The target was the putative Se/S carrier protein-like domain-containing protein from Eubacteriales.

Target sequence, possibly one domain of the protein: MFLEQANKYIVLFFTHSGAVKYRRFLNKNNIDNEMMPVPRRLSSSCGVCISFCYDDISSIITTDIEKIFKELDDSKFEEIYTTN

Starting nanobody, numbered sequentially along the chain: EVQLVESGGGVVQPGGSLRLSCAASGFTIDKYSMYWYRQAAGIERELIAAILLLGKIDYVDSVKGRFTISRDNSENTMYLQMNSLRAEDTGLYYCARSDFAAPIGLDIREFIDSWGQGTLVTVSS

Structure prediction before any mutation:
């Protein structure tokens, strides 16, 4: 049996309303996700983030996103996207 | 003040080609995800091609290899080159804008914030 591996991402937003909109998109498309407080190690413009697993997050980007981190082994984060 | 204006539709024989244009005003097209939809009589609009927010291009399988989406940022215009046209390609073609990038296969219609008026493509012998 072959299992597809997915990456785990943490998405940070400029505003709470941006996070809510992104979550609504994920829910509409049946993508499991968690809205949660931003981990203390990460800095963001608003205090909430969305965590979810996906193959290639570069396919799901909005203008509301401030940063995206990819969760690595050992509970480390790699910044893979930032809005300039 | 955001406007999208499609042009280039017309009547063409099967196997022919058309190039559609989507002129944008009120925003800069490379700062948004841009989409082409089409609508045949009696059915809902379907997404057929996209240039996503980070520049990734995606197509629905039925047009892949025949249609090419592109943009000219200096003219603030998106294009759809349609080759090897078939009768099933007949319909109204719309360009659309979203602040969401999503691959074709995910439902983004609720997140389209601007639509053009449409340009008619008729493929008939």
């Amino acid at each position: 049996m072959f299992l597809e591996q997915a990456n785990k991402y943490i998405v940070l937003f400029f505003t709470h309303s941006g996070a809510v909109k992104y979550r609504r998109f994920l829910n509409k498309n049946n993508i499991d996700n968690e809205m949660m407080p931003v981990p203390r190690r990460l800095s963001s413009s608003c205090g909430v983030c969305i965590s979810f697993c996906y193959d290639d997050i570069s396919s799901i980007i909005t203008t509301d996103i401030e940063k995206i981190f990819k969760e690595l082994d050992d509970s480390k984060f790699e910044e893979i996207y930032t809005t300039n | 003040e955001v406007q999208l204006v499609e042009s280039g539709g017309g009547v063409v024989q099967p196997g022919g080609s058309l190039r559609l244009s989507c002129a944008a005003s009120g925003f800069t097209i490379d700062k948004y995800s841009m989409y082409w939809y089409r609508q045949a009589a009696g059915i809902e609009r379907e997404l057929i091609a996209a240039i996503l927010l980070l520049g990734k291009i995606d197509y629905v399988d039925s047009v892949k290899g025949r249609f090419t989406i592109s943009r000219d940022n200096s003219e603030n215009t998106m294009y759809l080159q349609m080759n090897s046209l078939r009768a099933e390609d007949t319909g109204l073609y719309y360009c659309a804008r979203s602040d969401f990038a999503a691959p074709i296969g995910l439902d983004i219609r609720e997140f389209i914030d601007s639509w053009g008026q449409g340009t008619l493509v008729t493929v008939s012998s």

Each reported effect rests on a computed assessment of a predicted interface, so neither structures nor outcomes were measured.

L106V seemed to diminish predicted affinity. In the starting binder, L106 of CDR3 lay against target F25, N29 and I60, whereas the shorter valine reached only F25. Binder D107 also lost its salt bridge to target K28, and binder F111 its contact with target K21. The β-branched side chain may have shifted this stretch of the loop. The starting design remained the running best.

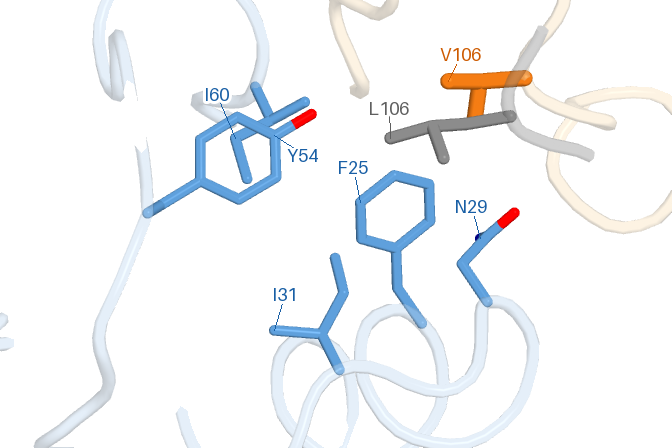
L106V, with the old side chain in gray, the new one in orange, and target F25, N29, I31, Y54 and I60 in blue. These views use one predicted model apiece and draw its polar contacts as dashes; the description keeps to bonds found in a majority of the models.

L106V+F111Y was flagged for a possible large loss of predicted affinity. Binder F111, in CDR3, had rested against target K21, R24 and F25, but the mutant could not be placed reliably on the target. Because L106V alone had cost less, the extra loss pointed to F111Y, whose hydroxyl perhaps fitted poorly among these side chains. Neither change was kept.

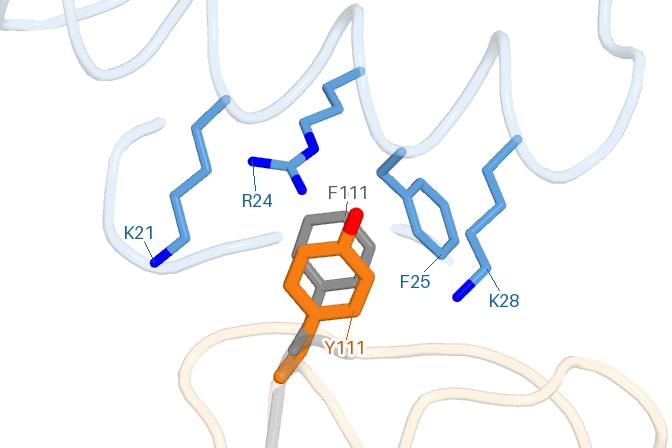
F111Y beside target K21, R24, F25 and K28.

Predicted affinity for the K31S+D99N mutant went up. In CDR3, D99 had formed a salt bridge with target K21 but sat near the like charge of target D64. Neutral N99 hydrogen-bonded to target K21, T63 and D64 and kept the backbone pairing with T63. Binder position 31, in CDR1, only grazed T63 before and after, so relief of charge repulsion was the likelier explanation, although the changes were not separated. The mutant became the running best despite losing the backbone bond from binder A102 to target S59 and the salt bridge from binder D107 to target K28.

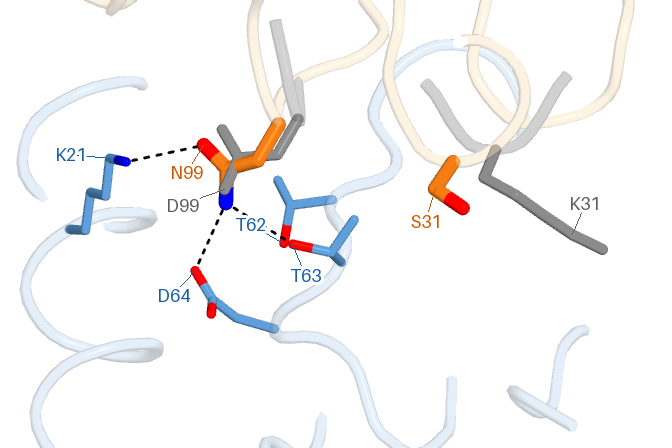
K31S+D99N with target K21, T62, T63 and D64.

The binder was next changed by N99L, and severe impairment of predicted binding followed. No reliable bound arrangement emerged. Leucine is close to asparagine in size, but its side chain cannot hydrogen-bond, which suggested that the polar site formed by target K21, T63 and D64 needed a polar partner. N99 was retained.

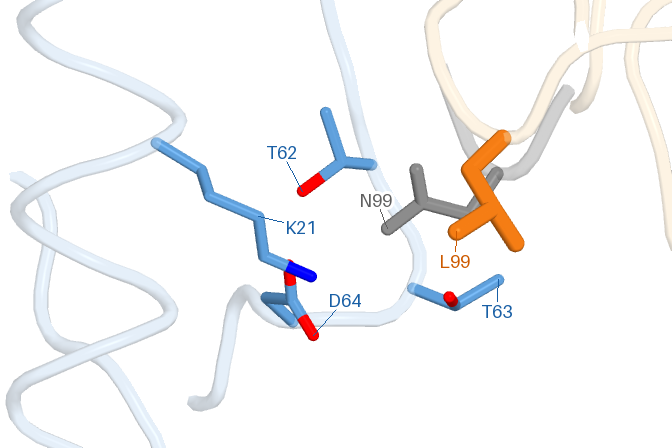
N99L near target K21, T62, T63 and D64.

In the modelled complex, the L54I+L106N mutant bound far less favorably than the running best. Binder L54, in CDR2, had touched target Y81, while binder L106 had met target F25, N29, I31 and I60. The mutant's position on the target was uncertain. An amide may have suited that largely nonpolar patch poorly, but the altered branching in CDR2 could also have mattered, and both changes were dropped.

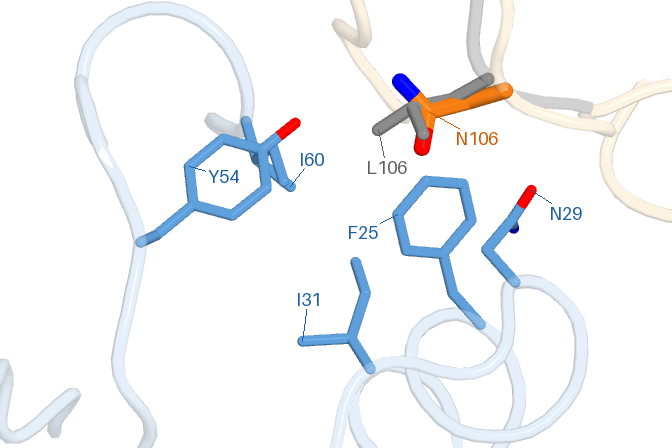
L106N with target F25, N29, I31, Y54 and I60.

What F100H did to predicted binding, relative to the running best, was improve it. In CDR3, F100 had contacted target K21, Y22, F25 and T62, and the smaller, more polar histidine ring kept all but K21. In CDR2, binder L52 gained contact with target S59, binder L54 with target I61, and binder K56 formed a salt bridge with target D56. Binder L106 meanwhile lost target F25 and I60. The smaller ring may have let the binder settle more closely on its CDR2 side. F100H was carried forward.

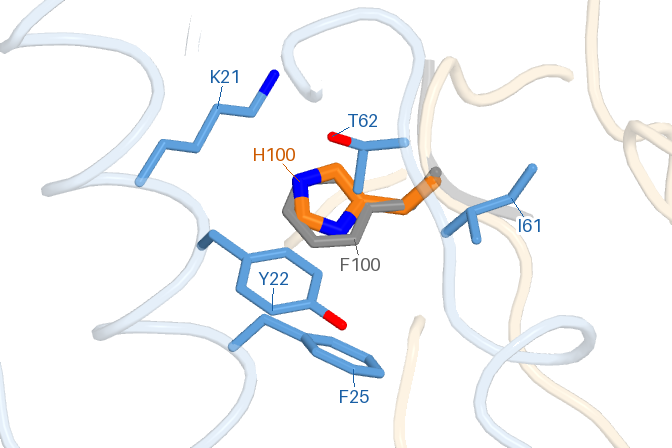
F100H among target K21, Y22, F25, I61 and T62.

A102V+P103L seemed to diminish predicted affinity sharply. In CDR3, A102 had touched target F25 and shared a backbone hydrogen bond with target S59, against which binder P103 also lay. The mutant had no dependable placement. Added bulk at such a close approach, or loss of proline's rigidity, could have disturbed the loop, and the pair was discarded.

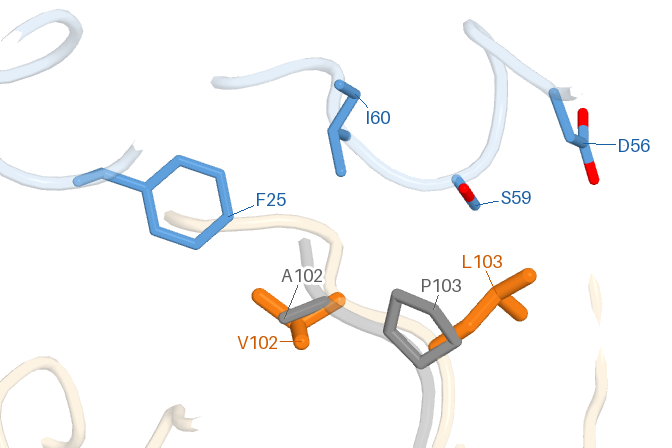
A102V+P103L beside target F25, D56, S59 and I60.

The prediction flagged L53F+L106D for a possible large affinity loss. Binder L53, in CDR2, had covered target I61, T62 and T63, while binder L106 by now touched only target N29. No well-defined complex was obtained. Crowding by the larger ring and the cost of partly burying a carboxylate were both plausible causes, and the running best was unchanged.

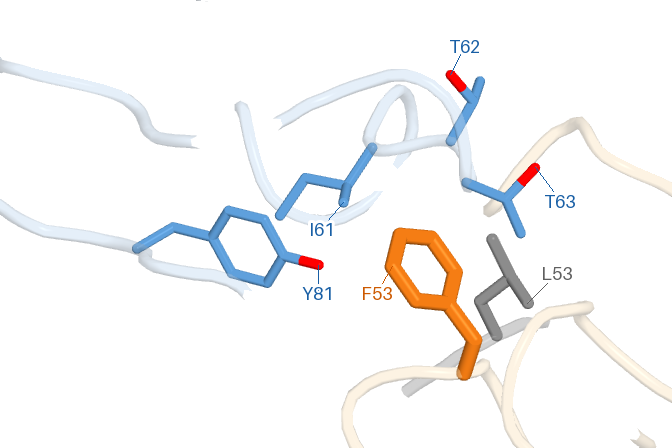
L53F with target I61, T62, T63 and Y81.

Predicted affinity for the N99L+H100A mutant went down steeply, and its binding mode was unresolved. The changes removed both the amide that bonded to target K21, T63 and D64 and the ring that lay against target Y22, F25 and T62. N99L had already been very damaging alone, so this rejected mutant said little about H100A itself.

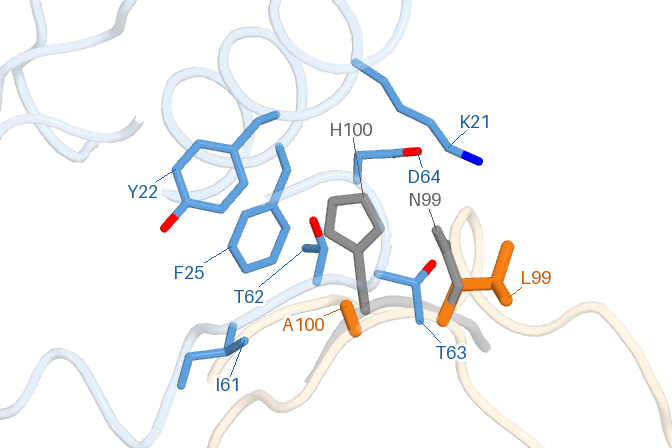
N99L+H100A near target K21, Y22, F25, T62, T63 and D64.

When the binder was changed by H100F+L106E, modelled binding was strongly impaired. The restored F100 regained target K21, and binder E106 touched target F25 and N29 and hydrogen-bonded to target Y54, while binder A101 lost target I60. These contacts did not readily explain so large a loss. Reversing the earlier histidine gain probably contributed, and a charge beside target F25 may have added to the cost. Both changes were set aside.

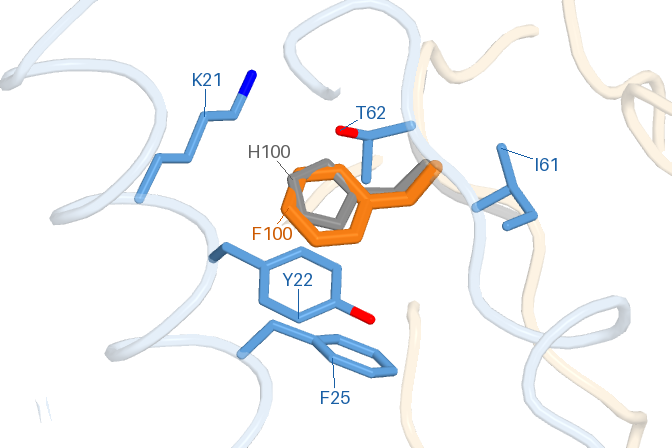
H100F among target K21, Y22, F25, I61 and T62.

The K56T+A101K mutant was computed to bind much less favorably than the running best, with no trustworthy geometry. Binder K56 had made a salt bridge with target D56 and a hydrogen bond to target S58. Binder A101, in CDR3, had nestled against target I60 and I61, pairing its backbone with I61. Threonine could not keep the salt bridge, and a long, charged lysine probably suited the alanine's site poorly. Neither was adopted.

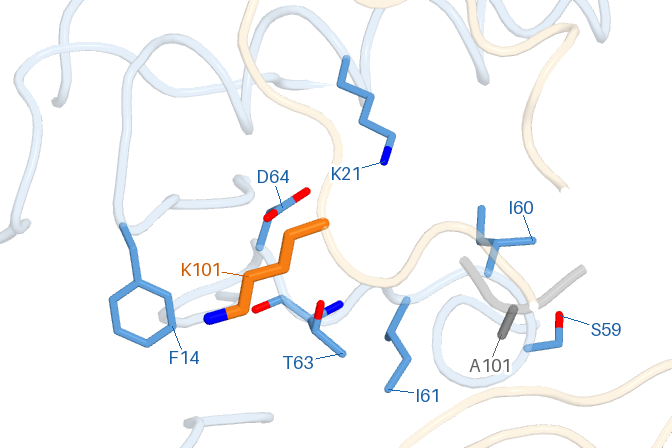
A101K laid onto the earlier design's pose, with target F14, K21, S59, I60, I61, T63 and D64.

Relative to the running best, what L53I+P103L did to predicted binding was reduce it. Binder I53 kept target I61 and T62 but no longer reached T63, and binder L103 still touched target S59. Either the new branching in CDR2 or a looser CDR3 could have been responsible, and the pair was not kept. The milder loss here hinted that A102V had contributed to the larger one with A102V+P103L.

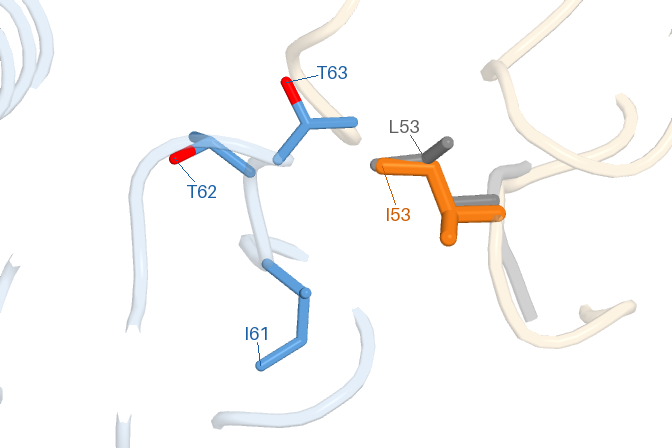
L53I beside target I61, T62 and T63.

N99I+F111R seemed to diminish modelled affinity greatly, leaving the binder without a reliable position. Isoleucine, like leucine, could not supply the side-chain hydrogen bonds of binder N99. Arginine replaced a ring that had touched target F25 with a positive charge near target K21 and R24. Either could have accounted for the result, and both were dropped.

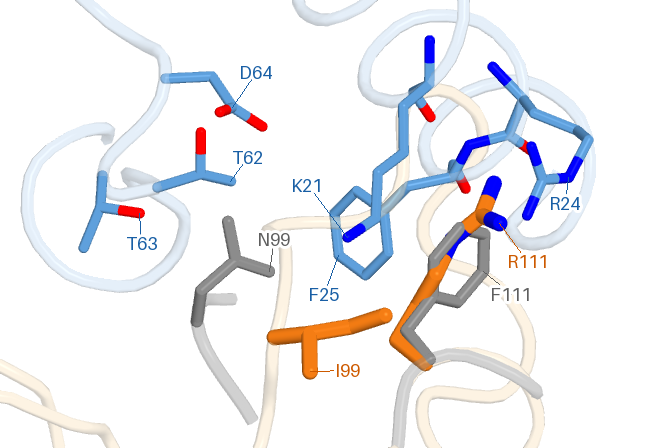
N99I+F111R laid onto the earlier design's pose, with target K21, R24, F25, T62, T63 and D64.

I29L+R109E was flagged for a possible gain in predicted affinity and became the running best. Neither binder position 29, in CDR1, nor 109, in CDR3, touched the target consistently before or after, so the contacts did not explain the gain. An effect on loop shape was conceivable, as was a better charge match between CDR3 and the target helix bearing K21, R24 and K28.

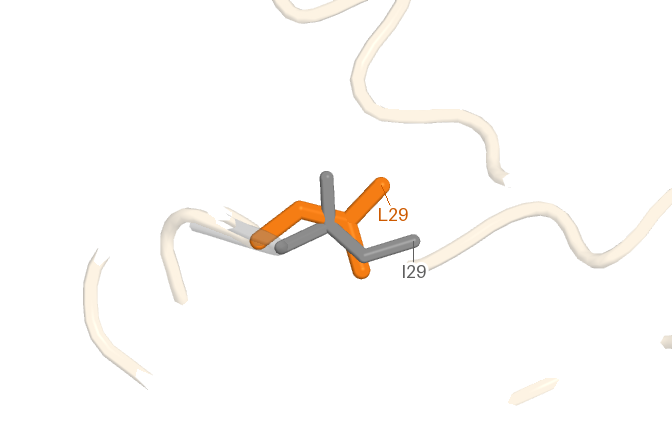
I29L in the binder, with no target residue close enough to be drawn.

Predicted affinity for the K56Y+A101Y mutant fell markedly. Binder Y56 lost the salt bridge to target D56 and found no lasting replacement. Binder Y101 made backbone hydrogen bonds with target I60 and I61 but packed only against I61. Although binder H100 gained target K21, binder L53 lost target I61, T62 and T63. Loss of the charge pair, the bulk of Y101, or both may have lifted CDR2 away, and the running best stood.

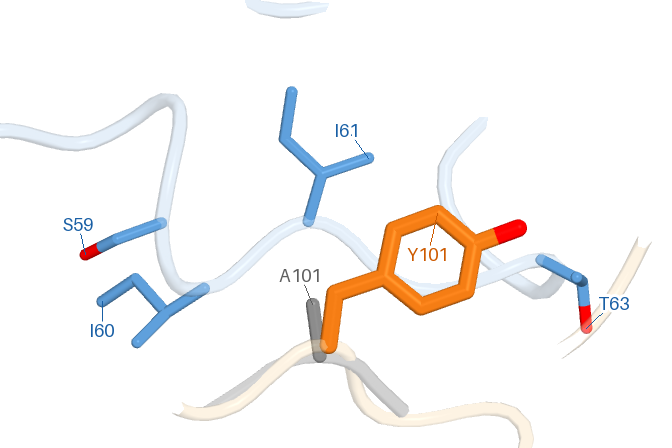
A101Y with target S59, I60, I61 and T63.

The binder was changed by L52Y in CDR2, and a large impairment of predicted binding followed. L52 had rested against target S59, whereas tyrosine made no consistent target contact, and binder A101 no longer packed against target I61. The larger ring probably did not fit and disturbed the adjoining CDR3. Leucine was retained.

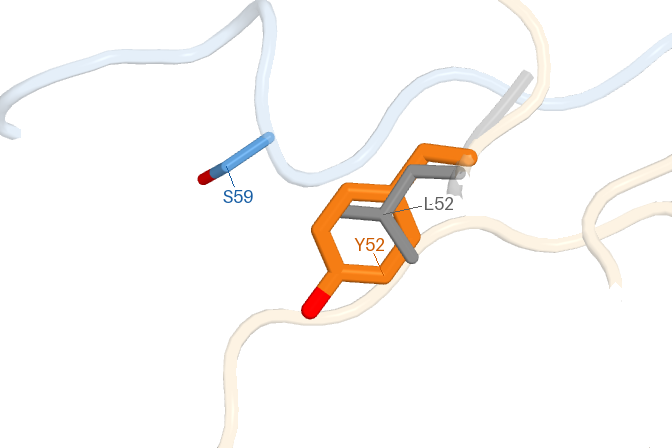
L52Y near target S59.

In the computed complex, the L53M mutant bound about as favorably as the running best. Methionine kept target I61 and T62 but lost T63, suggesting that this contact was dispensable for a flexible nonpolar side chain. The same missing contact was therefore unlikely to explain the L53I+P103L result by itself. L53M was not carried forward.

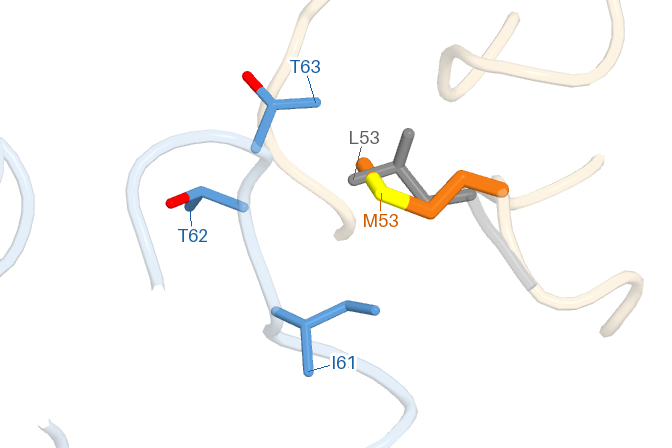
L53M beside target I61, T62 and T63.

The best design overall carried I29L+K31S+D99N+F100H+R109E. It was predicted to bind far better than the start, and its interface was modelled with confidence.

Final sequence: EVQLVESGGGVVQPGGSLRLSCAASGFTLDSYSMYWYRQAAGIERELIAAILLLGKIDYVDSVKGRFTISRDNSENTMYLQMNSLRAEDTGLYYCARSNHAAPIGLDIEEFIDSWGQGTLVTVSS

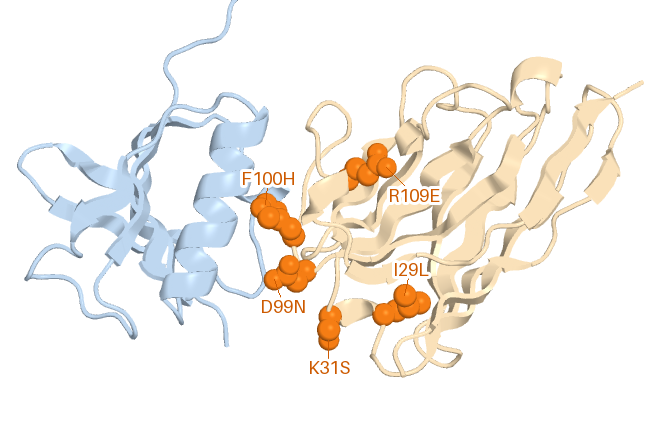
The whole final complex, with the target in pale blue, the binder in pale orange and the side chains that differ from the start as orange spheres.

Taken together, the predictions favored a binder whose CDR3 ran along target S59 to D64, with backbone hydrogen bonds from binder N99, A101 and A102 to target T63, I61 and S59, respectively. At binder position 99 they favored a neutral amide able to bond to both target K21 and D64. At 100 they preferred histidine to phenylalanine against target Y22, F25 and T62. The best design kept compact residues at 101 to 103 and leucine at 106. It met the target helix with nonpolar I108 and F111 against target F25 and with acidic E110 paired to target R24 and K28, although I108 and E110 were never varied. In CDR2 it kept leucines at 52 to 54, with methionine tolerated at 53, and a positive charge at 56 opposite target D56.

The predictions argued most directly against leucine at binder position 99, tyrosine at 52, valine at 106 and, alongside that valine, tyrosine at 111. With less certainty, because the changes came in pairs, they also disfavored larger side chains at 101 to 103, aromatic or β-branched ones at 53, polar or acidic ones at 106, arginine at 111 and loss of the lysine at 56.